The target is FKBP2, a peptidyl-prolyl cis-trans isomerase of placental mammals. Its site combines aromatic and aliphatic side chains with charged residues and accessible backbone groups, spread over strands, loops and short helices. The binder is a 114-residue nanobody, numbered sequentially rather than by an antibody scheme. All structures and binding effects described here come from computation, not experiment.

Target sequence: MRLSWFRVLTVLSICLSAVATATGAEGKRKLQIGVKKRVDHCPIKSRKGDVLHMHYTGKLEDGTEFDSSLPQNQPFVFSLGTGQVIKGWDQGLLGMCEGEKRKLVIPSELGYGERGAPPKIPGGATLVFEVELLKIERRTEL

Starting nanobody, the initial lead: QVQLQESGGGLVQAGGSLRLSCAASGSIPISASMGWYRQAPGKQREFVAISLLYFKYYAGSVKGRFTISRDNAKNTVYLQMNSLEPEDTAVYYCNVYTSSGEYWGQGTQVTVSA

Structure prediction before any mutation:
Amino acid sequence: MRLSWFRVLTVLSICLSAVATATGAEGKRKLQIGVKKRVDHCPIKSRKGDVLHMHYTGKLEDGTEFDSSLPQNQPFVFSLGTGQVIKGWDQGLLGMCEGEKRKLVIPSELGYGERGAPPKIPGGATLVFEVELLKIERRTEL
Amino acid sequence: QVQLQESGGGLVQAGGSLRLSCAASGSIPISASMGWYRQAPGKQREFVAISLLYFKYYAGSVKGRFTISRDNAKNTVYLQMNSLEPEDTAVYYCNVYTSSGEYWGQGTQVTVSA
């Protein structure tokens, strides 16, 4: 019997190489979440419906950068958990504190799939994002 | 269901400019790839430009002459084509890629005369 582990980890930084799993038989690769910078005082954590302001850098597994918000110093703004972004972001950015940094390793099923986003993101690509949550906007009646 | 409608093609003399537009019906995620491909007679379809989040990438043959832009409020992607050359003659296709599928417009003809 084979168990697939899909968990959100908000503790401890995880190096990419430390979570590599050799599953040649049936396994789909899993979303991997590493905390690169913890925040001690975290009065609220991101949840579905929040509007997040983020910086990010996206790379392929070989380290090739395909996108970043940093060169323009313009935060990327989106609604979490609502399908505005790839599934790996909607899942991997839950429970995040303002000021927290994460590394996400996103399998293609939660990214751009078998088609990719040519020419920069090939089909089947695993994506590696480094992200920083700058601000959570939440409706007061929630 | 995304439906794409290109416009702005036509006949122009070498050195001229055209601006292509592609309006999408329905909601397009901000993370969706929106871009342009082209196909000259007797050739394979080739990449022209893509807009992905903050990233904009161009084929080498058009870099510096073409500019892609995107208006998410209007669900529209644009291609400003300057310094057009006869080799730019092709049918230009809008392309949108989402997690649910890949969508193509019907194409708009661009003809650059010498």
């Amino acid at each position: 019997m084979r168990l697939s582990w899909f968990r959100v980890l908000t503790v401890l930084s995880i190096c990419l190489s430390a979570v590599a799993t050799a599953t040649g038989a049936e396994g789909k690769r899993k979303l991997q979440i590493g905390v690169k910078k913890r925040v001690d005082h975290c009065p609220i954590k991101s949840r579905k419906g929040d509007v997040l302001h983020m910086h990010y850098t996206g790379k392929l597994e070989d380290g090739t950068e395909f996108d970043s918000s940093l060169p323009q110093n313009q935060p990327f703004v989106f609604s979490l958990g609502t399908g505005q972004v790839i599934k790996g972001w909607d899942q991997g950015l839950l429970g995040m504190c303002e000021g927290e940094k994460r590394k996400l390793v996103i399998p293609s099923e939660l990214g751009y799939g078998e088609r990719g986003a040519p020419p920069k993101i090939p089909g089947g690509a695993t994506l590696v994002f480094e992200v920083e949550l700058l601000k959570i906007e939440r409706r007061t009646e929630l | 269901q995304v439906q794409l409608q290109e416009s702005g093609g036509g006949l122009v003399q070498a050195g001229g400019s055209l601006r292509l537009s592609c309006a999408a019906s329905g909601s397009i995620p901000i993370s969706a790839s929106m871009g342009w491909y082209r196909q000259a007679p007797g050739k394979q379809r080739e990449f022209v430009a893509i807009s992905l989040l903050y990233f904009k990438y161009y084929a080498g043959s058009v870099k510096g002459r073409f500019t892609i832009s995107r208006d998410n409020a209007k669900n529209t992607v644009y291609l400003q084509m300057n310094s057009l050359e006869p080799e730019d003659t092709a049918v230009y296709y809008c392309n949108v890629y989402t997690s649910s599928g890949e969508y193509w417009g019907q194409g708009t003809q661009v003809t650059v005369s010498a």

## Variant 1: Y54T

The Y54T variant and the current lead are predicted to bind about equally. In CDR2, Y54 packs against target Y56, S69 and F76 and hydrogen-bonds to the Q74 and P75 backbone. Threonine still touches F76 but bonds instead to Y56, D67 and the S68 backbone, which may offset the lost ring. Y54 is retained.

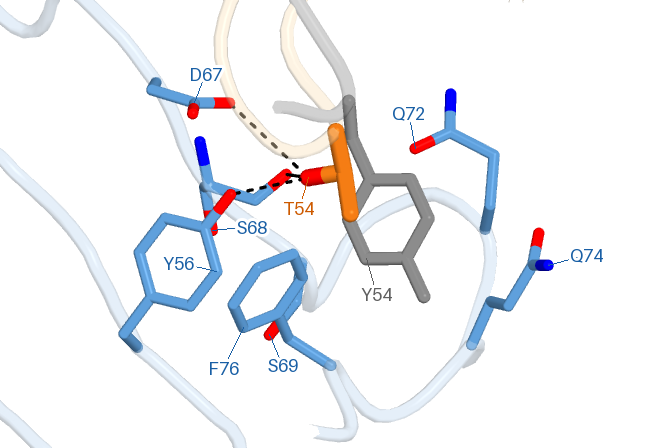
Y54T near target Y56, D67 and F76, with the old side chain gray, the new one orange and target residues blue. In every panel, a dashed line is a polar contact in that particular model; the discussion ignores those that don't recur across predictions.

## Variant 2: L52F

With L52F applied, binding is presumably reduced. The CDR2 leucine rests against target Y112. The larger ring may not fit these surroundings, but the variant yields no reliable pose from which to judge. The lead is unchanged.

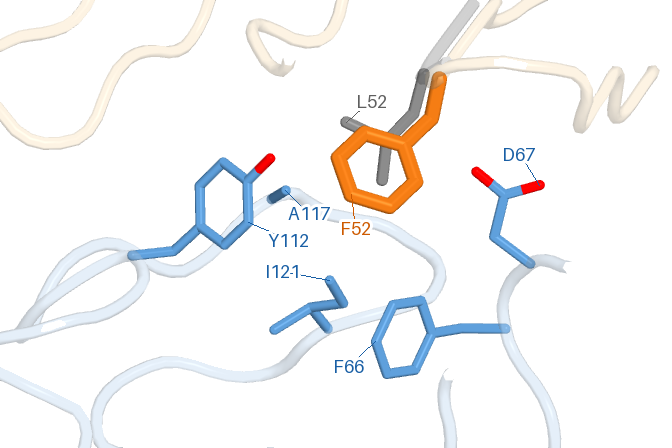
L52F with target F66, Y112 and I121.

## Variant 3: L52F+Y54N+G101A

The L52F+Y54N+G101A interface is likely worse than that of the current lead. Two mutations replace CDR2 residues that pack against target aromatics, while G101 in CDR3 only grazes target R115. The pose is again uncertain, and the variant is dropped. L52F is unfavorable alone, so little can be concluded about the other two.

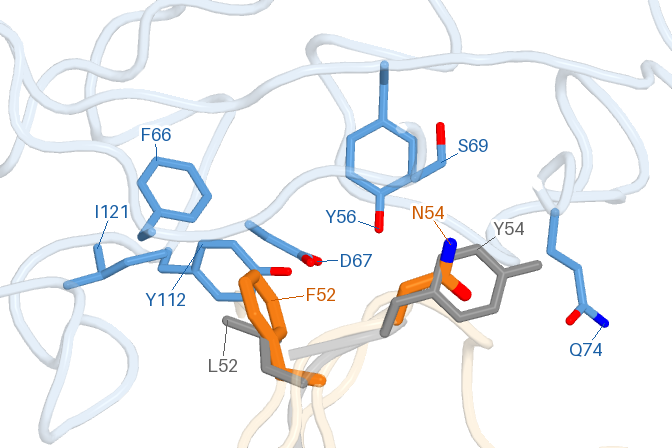
Y54N and L52F near target Y56, D67 and Y112.

## Variant 4: S31M

For this binder, S31M is predicted to help binding. S31 in CDR1 touches target V85 and hydrogen-bonds to the I86 backbone. Methionine gives up that bond, keeps the main-chain bonds to Q84 and Y112, and packs against V85, I86, W89 and F129. Its long, flexible side chain appears to fill a hydrophobic pocket that serine cannot. This variant becomes the current lead.

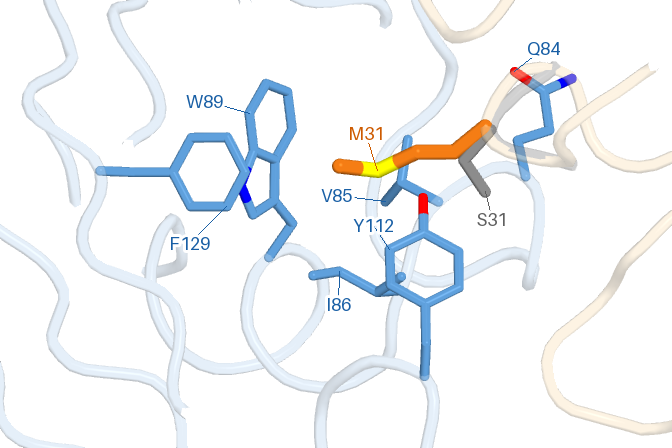
S31M among target V85, I86, W89 and F129.

## Variant 5: Y54V

Following Y54V, predicted affinity decreases relative to the current lead. The tyrosine lies along target Y56, S69, Q74, P75 and F76, and no dependable pose emerges without it. Valine resembles the threonine tolerated earlier but has no hydroxyl, suggesting that a small residue here needs hydrogen bonds to compensate. Y54 stays.

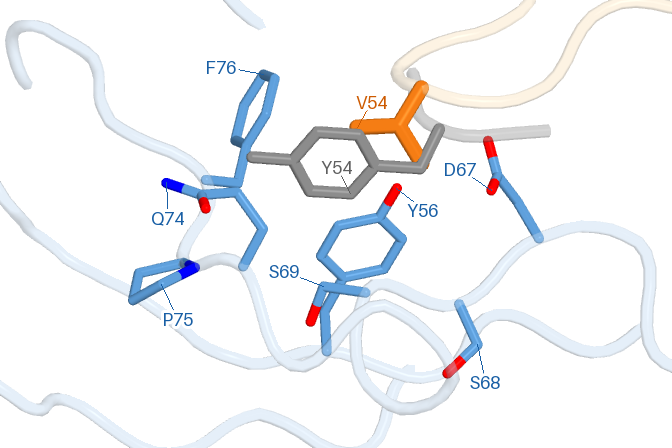
Y54V beside target Y56, Q74, P75 and F76.

## Variant 6: F55T

The computed change in binding for F55T is a large increase. F55 in CDR2 packs against target F66, D67 and K120. Threonine keeps the main-chain bond to D67 and adds a side-chain bond to it. Binder L52 now reaches F66 and D67, and the L53 backbone also bonds to D67, although Y57 leaves target P119. A small hydroxyl residue probably lets the loop settle around the aspartate. F55T is carried forward.

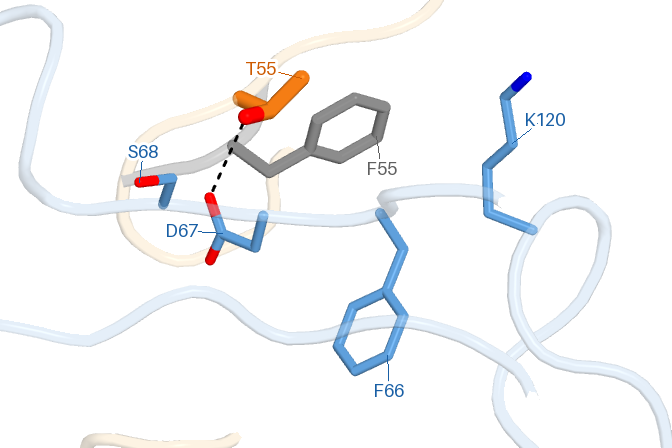
F55T with target F66, D67 and K120.

## Variant 7: I30S+Y54I+S99Q

The I30S+Y54I+S99Q variant is predicted to bind far more weakly than the current lead. In CDR1, serine loses the packing of I30 on target F76 and Q84 and its main-chain bond to Q84. I54 still touches Y56 and F76 but lacks the bonds to the Q74–F76 backbone. In CDR3, Q99 exchanges target I86 for K87 and G111. The CDR1 and CDR2 losses are plausible causes, though neither is isolated. None of the three is kept.

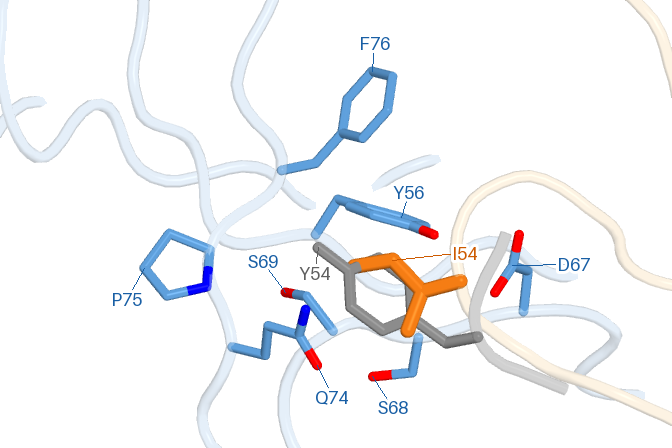
Y54I near target Y56, S69 and F76.

## Variant 8: L52F+L53V+S99R

With L52F+L53V+S99R applied, binding is presumably enhanced. F52 extends the leucine's contacts with target F66 and D67 to A117, K120 and I121. V53 loses target Y56 but holds F76 and D67. Where S99 packed only on I86, arginine also touches K87, bonds to the V85 backbone and forms a salt bridge with D90.

All three enter the current lead, and the credit cannot be divided. L52F was unfavorable in the starting design, so the smaller neighbors at 53 and 55 may make room for its ring.

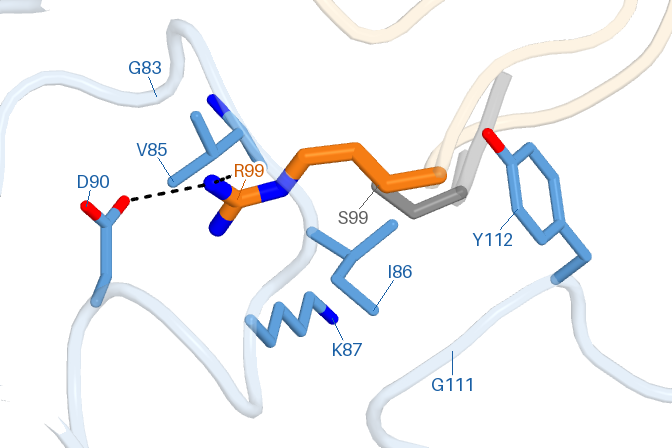
S99R with target V85, I86, K87 and D90.

## Variant 9: P29L+S33G+T98H

The P29L+S33G+T98H interface is likely much worse than that of the current lead. L29 contacts target V85 and I86 in place of the proline's Q84, while positions 33 and 98 make little contact before or after. Binder M31 loses its main-chain bonds to Q84 and Y112. Replacing a rigid proline and introducing a flexible glycine may unsettle CDR1, but the effects are not separable. The variant is set aside.

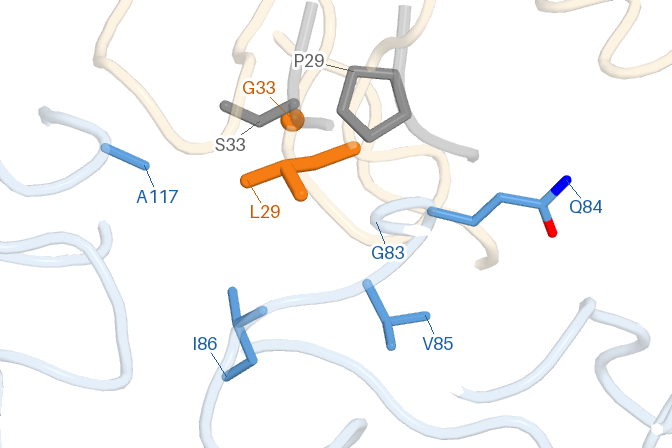
P29L and S33G near target Q84, V85, I86 and A117.

## Variant 10: R99E

For this binder, R99E is expected to hinder binding. Glutamate forms a salt bridge with target K87 and bonds to its backbone, but forfeits the arginine's contacts with V85, I86 and D90. One ion pair evidently does not replace that broader set, and a negative charge near D90 may add a penalty. R99 remains.

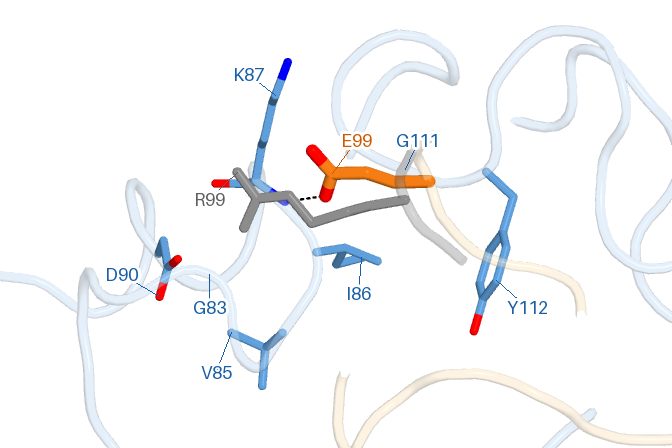
R99E with target I86, K87 and D90.

## Variant 11: Y57V

Following Y57V, modelled affinity falls below that of the current lead. Y57 in CDR2 now hydrogen-bonds to the backbone of target E65 and F66 and packs against F66 and K120. The short, nonpolar valine touches only P119. A new bond from binder T55 to the F66 backbone apparently does not compensate, and Y57 is kept.

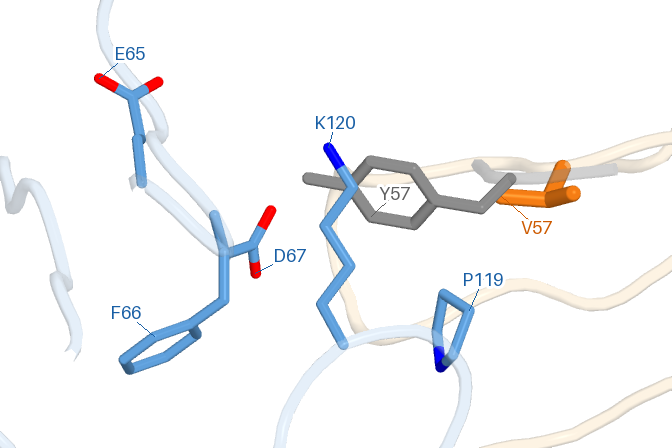
Y57V with target E65, F66, P119 and K120.

## Variant 12: M31I

The computed change in binding for M31I is a large decrease. Methionine packs against target F76, V85, I86 and W89, whereas isoleucine holds no stable contact. Both are hydrophobic, so shape probably matters: isoleucine is shorter and branches next to the backbone, which may keep it out of the pocket. M31 is retained.

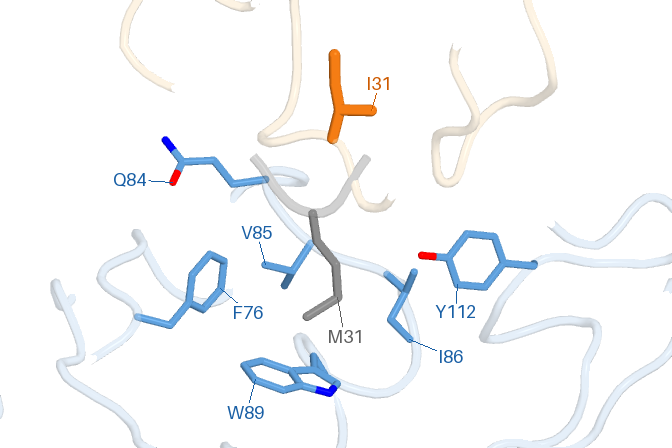
M31I among target F76, V85, I86 and W89.

## Variant 13: P29N+Y54F+R99Q

The P29N+Y54F+R99Q variant is predicted to bind more weakly than the current lead. N29 still touches target Q84, but binder M31 loses its main-chain bond there. F54 preserves most ring packing without the bonds to Q72 and the Q74–F76 backbone. Q99 bonds to the K87 and E109 backbone but cannot form the D90 salt bridge. Any of these losses could contribute, and the lead stands.

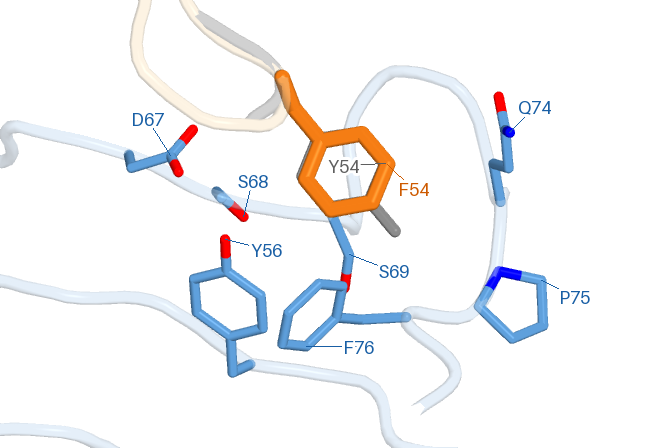
Y54F beside target Y56, Q74, P75 and F76.

## Variant 14: Y57L

With Y57L applied, binding is presumably much reduced. Leucine touches target K120 but loses the tyrosine's F66 packing and its bonds to the E65 and F66 backbone. Binder F52 also loses K120. As with valine, an aliphatic side chain seems unable to replace the ring and hydroxyl, though the contacts do not explain why leucine costs more. The mutation is discarded.

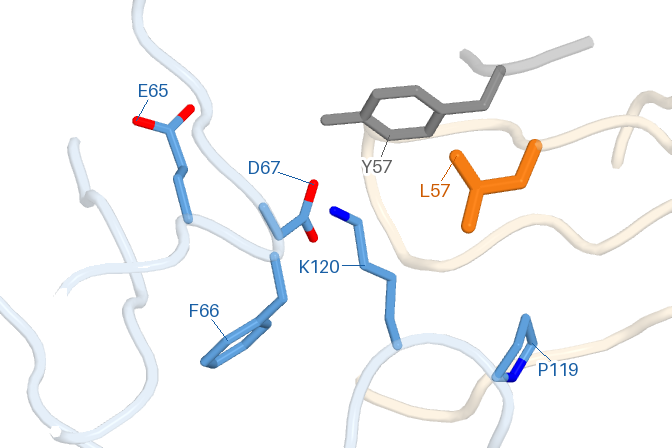
Y57L with target E65, F66 and K120.

## Variant 15: Y57V+R99W+E102D

The Y57V+R99W+E102D interface is likely worse than that of the current lead. V57 again lacks the bonds to target E65 and F66. W99 packs against Q84, V85, I86 and Y112 but gives up D90, while D102 in CDR3 gains a salt bridge with R115. Y57V is unfavorable alone, so the value of the other two remains unclear. None is adopted.

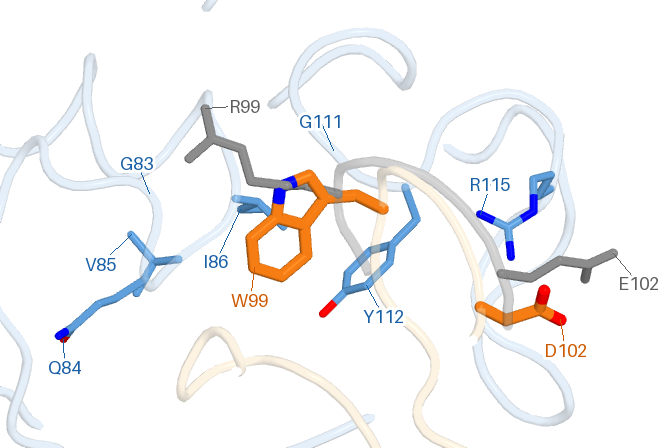
R99W and E102D near target V85, I86, Y112 and R115.

## Variant 16: E102P

For this binder, E102P is predicted to hinder binding. Proline touches target R115, as glutamate does, but binder R99 loses V85, I86 and the D90 salt bridge. Proline's constrained backbone may reshape CDR3 and displace the arginine, and a negative charge near R115 is also removed. E102 stays.

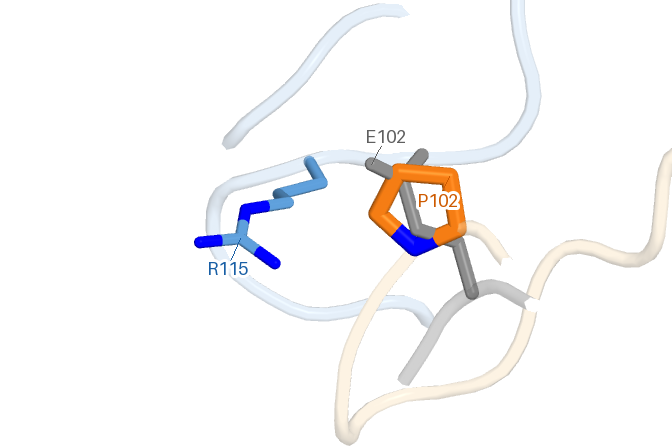
E102P beside target R115.

## Variant 17: I50V

Following I50V, predicted affinity is about the same as that of the current lead. I50 in CDR2 only brushes target residues A117–K120, and valine brushes P119. Removing one carbon from so peripheral a residue seems to matter little. The lead is unchanged.

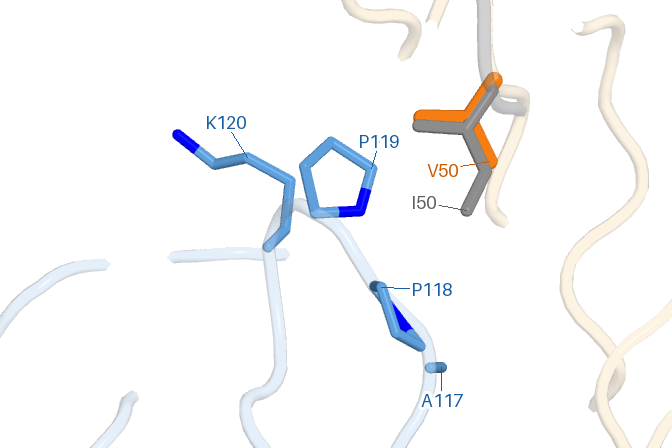
I50V near target A117, P118, P119 and K120.

## Final design

The best design overall is variant 8, which carries S31M+L52F+L53V+F55T+S99R. It has a confidently modelled interface and is predicted to bind far better than the starting nanobody.

Final sequence: QVQLQESGGGLVQAGGSLRLSCAASGSIPIMASMGWYRQAPGKQREFVAISFVYTKYYAGSVKGRFTISRDNAKNTVYLQMNSLEPEDTAVYYCNVYTRSGEYWGQGTQVTVSA

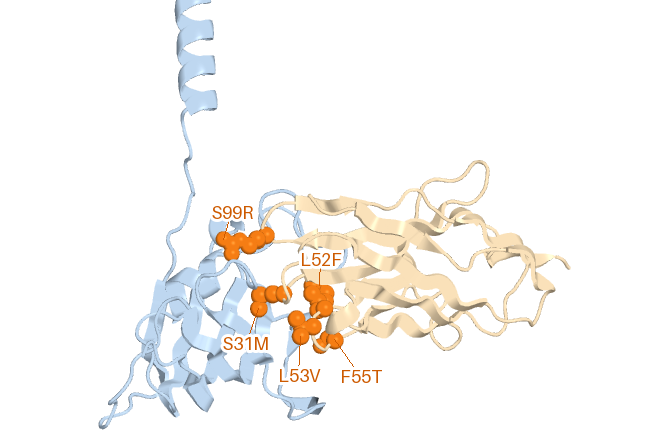
The final complex, with the target pale blue, the binder pale orange and side chains that differ from the start as orange spheres.

In CDR1, the predictions favor long, unbranched methionine at 31 for the pocket formed by target F76, V85, I86 and W89. P29 and I30 accompany it, with main-chain bonds from 30 and 31 securing target Q84.

In CDR2, they favor a small hydroxyl residue at 55 for target D67, and tyrosines at 54 and 57 that both pack and bond to the target backbone. Threonine is tolerated at 54 in the starting design. F52, against target F66 and I121, is favored only in combination with other changes.

In CDR3, they favor arginine at 99, reaching target D90, and retention of E102 beside target R115. They disfavor isoleucine at 31, aliphatic residues at 54 or 57, charge reversal at 99 and proline at 102.